Worked problems on a nanobody against archaeal ribonuclease P protein component 1

How does a binder hold a surface where greasy strand residues lie beside polar and charged ones? That is the problem posed by this site on ribonuclease P protein component 1 from Archaea, part of the enzyme that trims precursor tRNAs. The binder is a nanobody, a single antibody domain that reaches its target mainly through three loops, CDR1, CDR2 and CDR3. Every structure here, and every gain, loss or tie, is a computed estimate, not a measurement.

Target sequence: MHELTGLRVRVVLATDGGMIGMEGTVMNETRETLVIEDGHERIVPKRGTTFEFTLDDGSTSVLEGDAIAYRPEDRIKRAGDHRRRSRG

Starting binder sequence: QVQLQESGGGLVQAGGSLRLSCAASGSTSSILVVGWYRQAPGKEREQVAGINRAGTTGYADSVKGRFTISRDNDTVYLQMNSLKPEDTAVYYCAALARSPRNPELSPWYWGQGTQVTVSS

Modelled complex:
Amino acid sequence: MHELTGLRVRVVLATDGGMIGMEGTVMNETRETLVIEDGHERIVPKRGTTFEFTLDDGSTSVLEGDAIAYRPEDRIKRAGDHRRRSRG
Amino acid sequence: QVQLQESGGGLVQAGGSLRLSCAASGSTSSILVVGWYRQAPGKEREQVAGINRAGTTGYADSVKGRFTISRDNDTVYLQMNSLKPEDTAVYYCAALARSPRNPELSPWYWGQGTQVTVSS
């Protein structure tokens, strides 16, 4: 679970209270942010934010934004080979 | 598995305070986030506060400055000050925890809820 664009996302913890409970679709990802669409685009910082993603099979997974505060391609390199790791 | 036991709800006058407790048991080391949610009659459930393993906290704008979430070991507290009638709801403790059988999954575990009633 390392490609976030297109996934349904919910903000379950954020230091900015206006973002708590925000839901939408991930439209873009930068080093420090996710861009989430819920009628309009909102830029959500990764640091200090916990995200709950809905996967294609309907299950959910959680990522701490601090752990993914780099570009998507860099996240894949830091996470390593998924087949060799038991956790993402 | 994680089990959550809430306590501390009750009736209080506007402007008063209550402290809710959420005692976690079971596989508590797998907990990633604990949150407090509330649901008033006829309304959707909303998150009011949360805390992660690192101690990062977050609050809904409607309660910021009035509610404080904290954790002591496996117990999470919600201190609710300056209560308003609009805070009347059933309050639920919820924990987001990593599944040991499938570490990519993080199911939610819910307490039974505790009623908070704020009279004017």

Residues are numbered sequentially along each chain. On the target, V11, V12, L13 and A14 offer a greasy strand, with I20 nearby. T50 and E52 lie on another strand, and S59, T60, S61 and V62 form a polar stretch with a greasy end. R10 and D16 add opposite charges.

In the starting model, the binder's L32 (CDR1), L96 and S106 (both CDR3) pack on V62, V33 (CDR1) packs on T50, and N52 (CDR2) packs on L13. W108 (CDR3) packs on V12 and E52 and hydrogen-bonds to E52. Q47, in the framework, packs on I20 and hydrogen-bonds to the backbone of V12. Each candidate below is compared with the working design, the best one so far.

The first candidate is G50F/L96I, one change in CDR2 and one in CDR3. In the computational model, does it tighten or loosen the complex with the target?

Prediction: It loosens the complex, and the working design stays as it was. G50 only grazes L13 and L96 packs on V62. The model cannot place F50 or I96 reliably, so their new contacts are unknown. A bulky ring may fit poorly where glycine had no side chain, but the two changes are not separated.

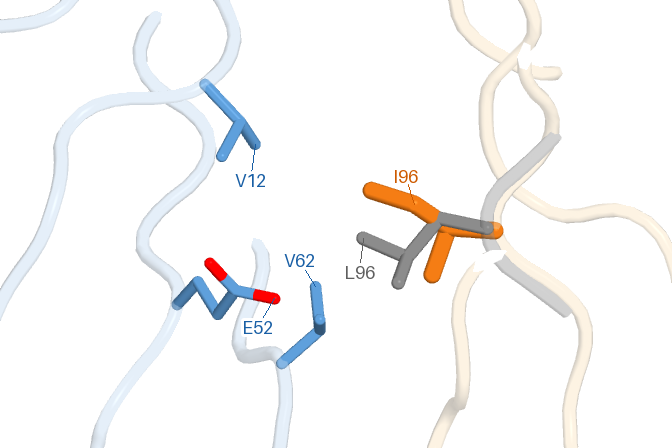
L96I, with the variant laid onto the earlier design's pose: old side chain gray, new one orange, target residues V12, E52 and V62 blue. These views use one predicted model apiece and draw its polar contacts as dashes; the text goes by what most predictions agree on, which may be fewer bonds.

Next comes V33L/W108R, in CDR1 and CDR3. Does it reduce the binder's affinity for the target?

Prediction: No, it raises it, and both changes are carried forward. V33 packed on T50; L33 packs on V12 and L13. W108 gives up its packing and hydrogen bond, while R108 forms a salt bridge with E52, despite lying near the like-charged R10. S106 also gains backbone hydrogen bonding to T60, though L32 loses V62. Opposite charges at E52 plausibly help, but the credit is shared.

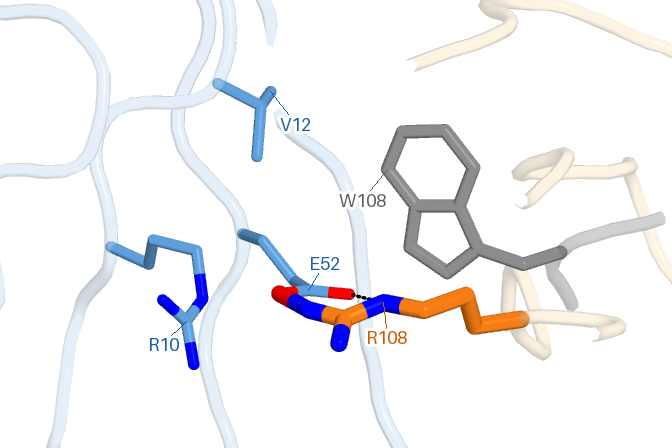
W108R, shown with target residues R10, V12 and E52.

Now take G50K/G58L, both in CDR2. If this variant were made, would it lose grip on the target?

Prediction: Yes, its grip would loosen greatly, so neither change is kept. G50 lightly touches L13, and G58 lightly touches L13, A14 and I20. Neither new side chain has a dependable modelled position. Two glycines become long residues at once, so crowding is a reasonable inference, but this candidate cannot say which one matters more.

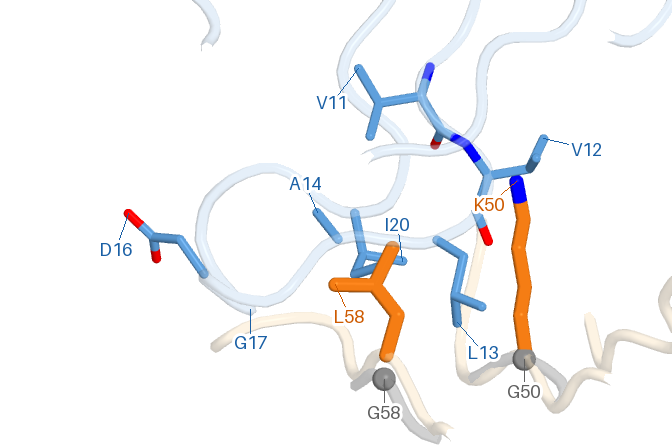
G50K/G58L, with the variant laid onto the earlier design's pose, near target residues V11, V12, L13, A14, D16, G17 and I20.

The next candidate is R53I/Y59H, again in CDR2. Does it tighten or loosen the modelled complex?

Prediction: It tightens the complex, and both changes join the working design. The contacts do not explain why. Position 53 has no lasting contact with the target before or after, and H59 makes the same light touches on G17 and I20 as Y59 did. Elsewhere, R108 now packs on R10, an unlikely source of gain between two positive charges.

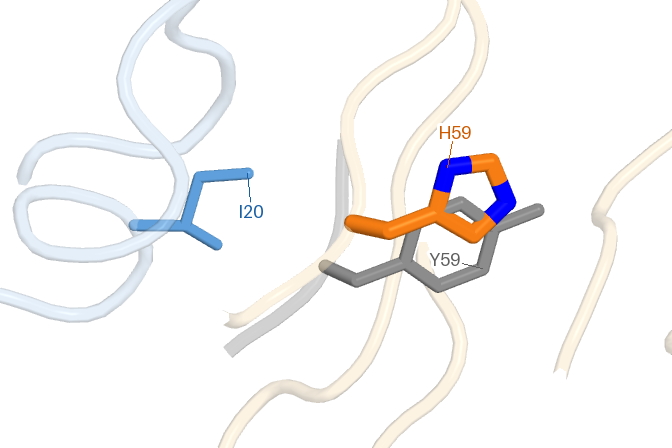
Y59H, shown with target residue I20.

Consider P107V, a single change in CDR3. Does it reduce the binder's affinity for the target?

Prediction: No, it raises it, and V107 is carried forward. The residue itself loses a light touch on T60. Its neighbor S106 does the new work, its side chain now hydrogen-bonding to T60 and to T60's backbone, while R108 stops packing on R10. Proline stiffens a chain, so removing it may let S106 settle better.

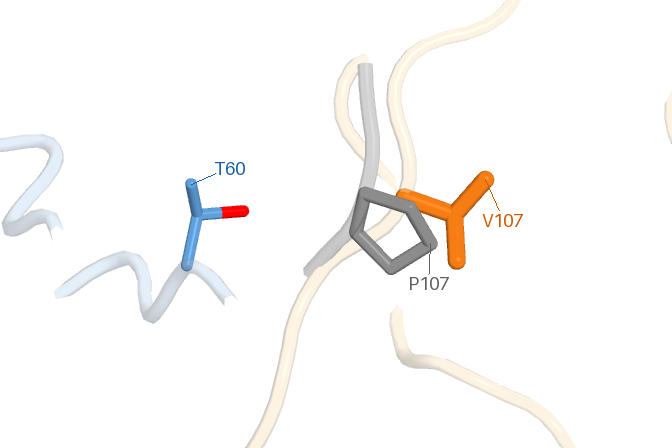
P107V, shown with target residue T60.

Return to CDR2 with G58D alone. Would this variant lose grip on the target?

Prediction: Yes, its grip would loosen greatly, and G58 stays. The glycine lies lightly against L13, A14 and I20, and the model gives D58 no trustworthy placement. A side chain of any kind may be too much here, and a charge beside greasy residues is a further likely cost.

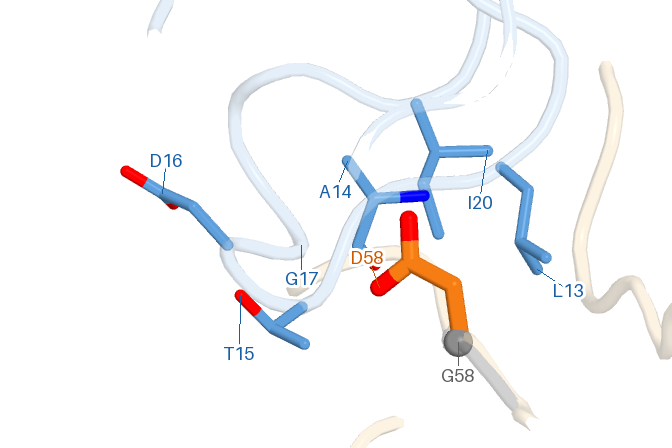
G58D, with the variant laid onto the earlier design's pose, near target residues L13, A14, T15, D16, G17 and I20.

In CDR3, the candidate is S106R. Does it tighten or loosen the complex in the model?

Prediction: It loosens the complex severely, so S106 remains. This serine hydrogen-bonds to T60 through both backbone and side chain, and packs on S61 and V62. R106 cannot be positioned with confidence, so none of those contacts can be counted on. The likely reason is size: a small polar residue sits snugly here, and arginine is long and charged.

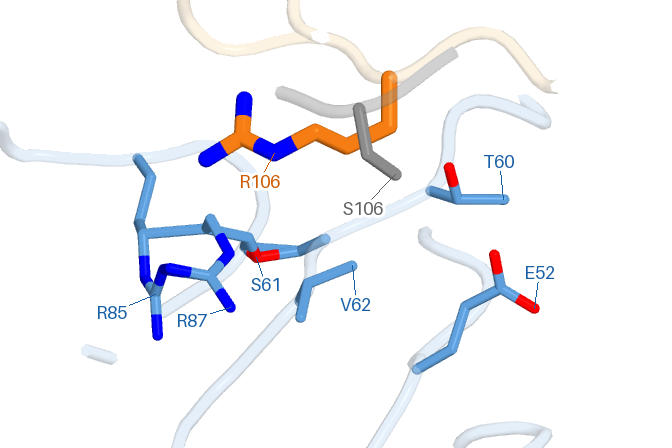
S106R, shown with target residues E52, T60, S61, V62, R85 and R87.

Position 58 now receives a positive charge, G58R. Does this reduce the binder's affinity for the target?

Prediction: Yes, it reduces it by a large margin, and the glycine is retained. Its light touches on L13, A14 and I20 give way to a side chain the model cannot settle. Since aspartate also fails here, the sign of the charge is unlikely to be the main issue; bulk fits both results.

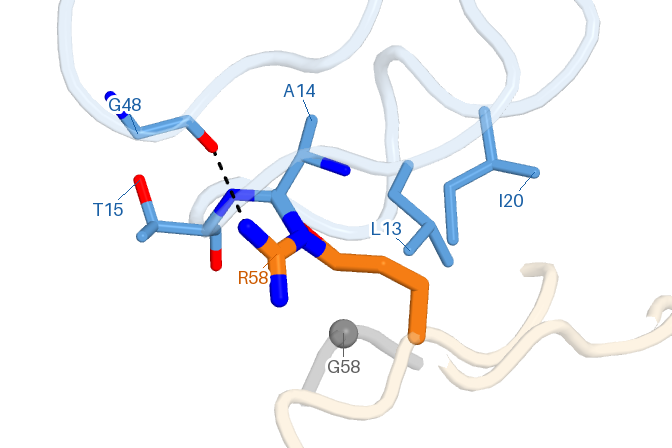
G58R, shown with target residues L13, A14, T15, I20 and G48.

The next change is L96F in CDR3. If it were made, would the binder lose grip on the target?

Prediction: No, its grip would tighten, and F96 enters the working design. L96 packs on V12 and V62; F96 keeps both and adds E52. In exchange, L33 and T56 stop packing on L13. The broader aromatic surface of phenylalanine probably repays that loss.

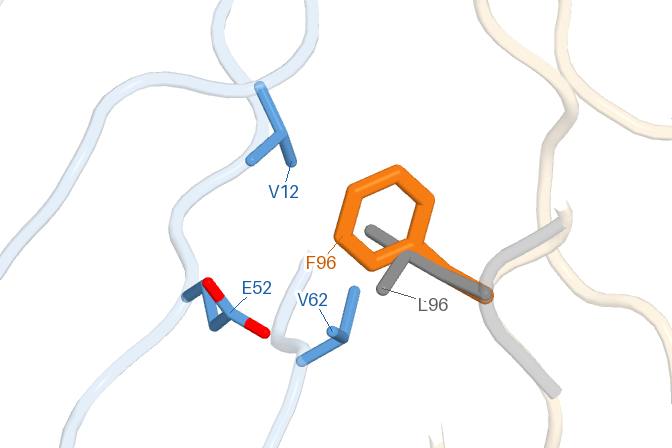
L96F, shown with target residues V12, E52 and V62.

What if that ring gains a hydroxyl, as in F96Y? Does the complex tighten or loosen in the model?

Prediction: It loosens, so F96 stays. Y96 still packs on V12 and V62 and hydrogen-bonds to R10, as does the binder's Y37. But packing on E52 disappears, and so does the salt bridge between R108 and E52. The new polar contacts apparently do not make up for what is lost around E52.

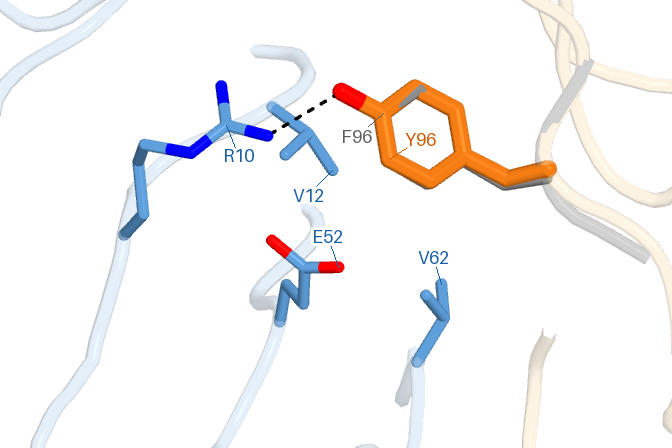
F96Y, shown with target residues R10, V12, E52 and V62.

Two subtle changes come together in N52T/E104D, in CDR2 and CDR3. Do they reduce the binder's affinity for the target?

Prediction: Yes, they reduce it, and neither is adopted. T52 still packs on L13, and D104 keeps its backbone hydrogen bond to S61. The one listed loss is indirect: F96 no longer packs on E52. That may contribute, but the contacts do not show which change is responsible.

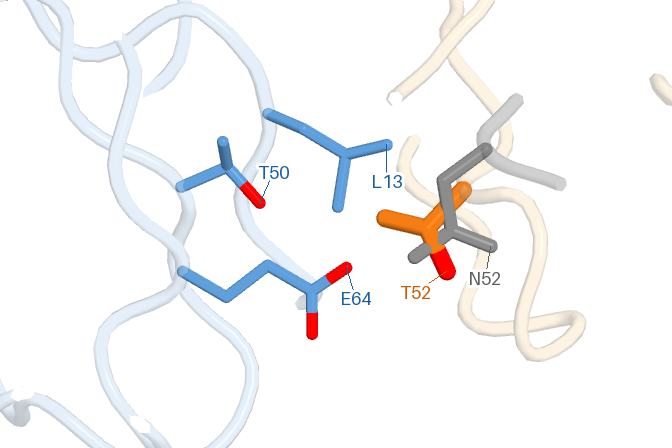
N52T, shown with target residues L13, T50 and E64.

The next candidate, F96L/S99N, alters two CDR3 positions. Would this variant lose grip on the target?

Prediction: Yes, its grip would loosen, and both original residues remain. L96 packs on the same V12, E52 and V62 as F96, and position 99 has no lasting contact either way. L33 and T56 even regain L13, and D61 gains a backbone hydrogen bond with G17. The contact list therefore does not explain the loss, though leucine's smaller, non-aromatic surface is a plausible factor.

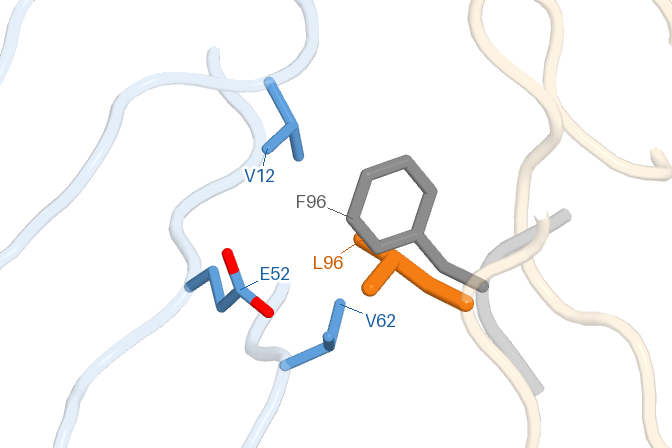
F96L, shown with target residues V12, E52 and V62.

Would a greasy side chain suit position 58 better? In the model, does G58I tighten or loosen the complex?

Prediction: It loosens the complex severely, and G58 stays. The neighbors L13, A14 and I20 are greasy, yet I58 has no reliable modelled position. Matching their character is evidently not enough, which again points to a lack of room.

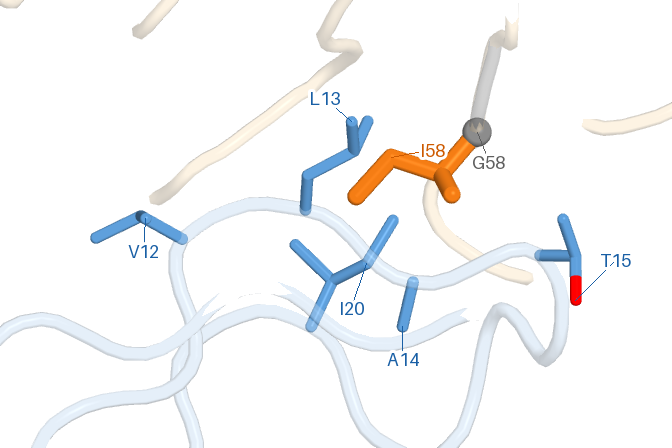
G58I, with the variant laid onto the earlier design's pose, near target residues V12, L13, A14, T15 and I20.

Now trim two contact residues with L32V/S106G, in CDR1 and CDR3. Does this reduce the binder's affinity for the target?

Prediction: Yes, it reduces it by a large margin, so both residues are kept. L32 packs on V62, while V32 only brushes E64. G106 loses every hydrogen bond to T60 and merely skims T60, S61 and V62. L105 also loses S59, although L33 regains L13. Glycine has no hydroxyl to offer, a likely part of the cost, but the blame is shared.

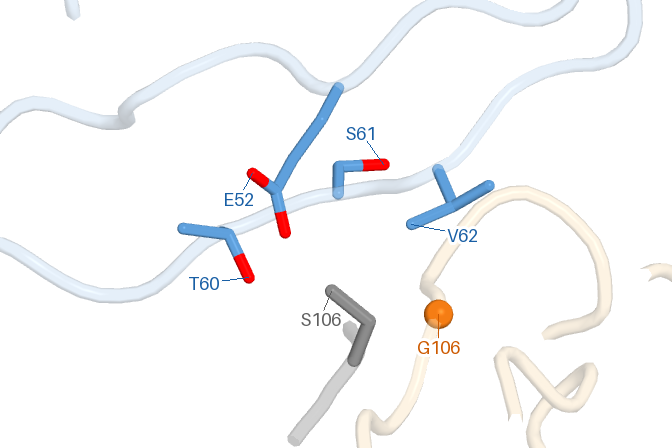
S106G, shown with target residues E52, T60, S61 and V62.

G58R returns, this time on a working design that carries F96. Would the variant lose grip on the target now?

Prediction: Yes, its grip would again loosen greatly, and the glycine stays. Arginine is no easier to place than before beside L13, A14 and I20. The changed CDR3 does not rescue it, in keeping with a tight fit at position 58 itself.

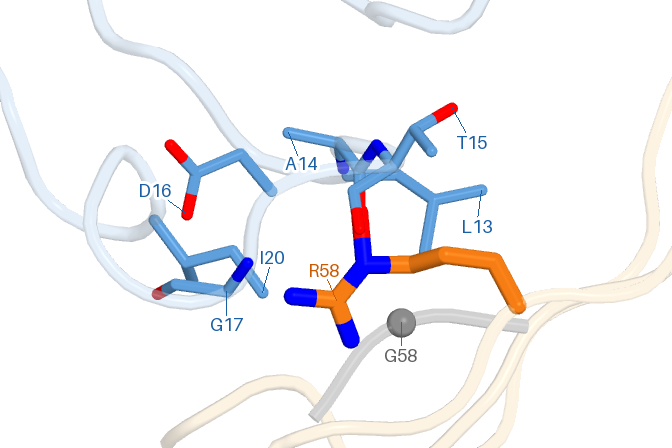
G58R, shown with target residues L13, A14, T15, D16, G17 and I20.

The last candidate is L105D/S106R, two neighbors in CDR3. Does it tighten or loosen the modelled complex?

Prediction: It loosens the complex severely, and neither change is kept. L105 packs on S59, and S106 holds T60, S61 and V62. The model places neither replacement confidently. R106 is already damaging alone, so this candidate does not reveal how much D105 adds.

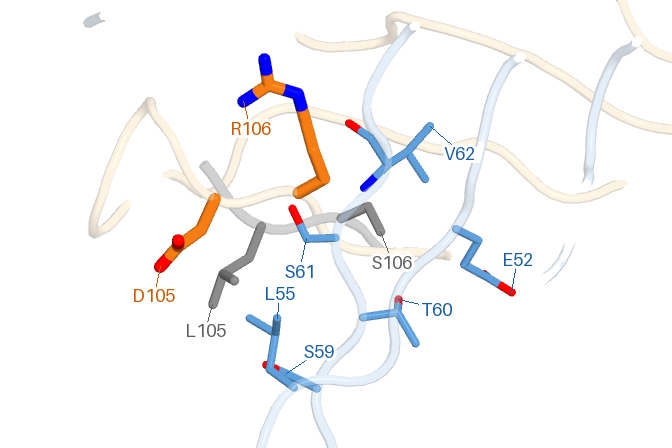
S106R/L105D, shown with target residues E52, L55, S59, T60, S61 and V62.

The best design overall is therefore the one with V33L, R53I, Y59H, L96F, P107V and W108R. It is predicted to bind far better than the start, with a confidently modelled interface.

Final binder sequence: QVQLQESGGGLVQAGGSLRLSCAASGSTSSILLVGWYRQAPGKEREQVAGINIAGTTGHADSVKGRFTISRDNDTVYLQMNSLKPEDTAVYYCAAFARSPRNPELSVRYWGQGTQVTVSS

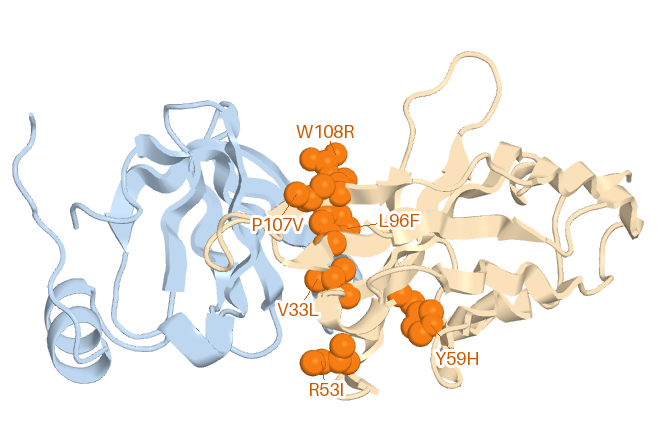
The whole final complex, with the target pale blue, the binder pale orange and the side chains that differ from the start as orange spheres.

What does this target want from a binder? The predictions favor a broad aromatic, greasy residue at position 96, against V12, E52 and V62; phenylalanine does better than leucine, and tyrosine's hydroxyl does not help. They favor a small hydrogen-bonding residue at 106, where serine holds T60: arginine fails, and glycine fails alongside L32V. Valine at 107 is preferred to proline. Arginine at 108 pairs with E52 and leucine at 33 packs on V12 and T50, but those two arrive together, so their separate worth is unknown. The same doubt covers I53 and H59, whose benefit the contacts leave unexplained.

Keep glycine at 58, because acidic, basic and greasy side chains all fare badly there. Glycine at 50 also looks safest, though it is only changed in company. L32 on V62, N52 on L13, E104 by S61 and L105 on S59 are best left alone, with the caution that none is tested by itself. Q47, which hydrogen-bonds to the backbone of V12 and packs on V12 and I20, is never varied. Above all, avoid bulk where the binder lies close to L13, A14 and I20, and avoid trading the contacts around E52 and T60 for new ones elsewhere.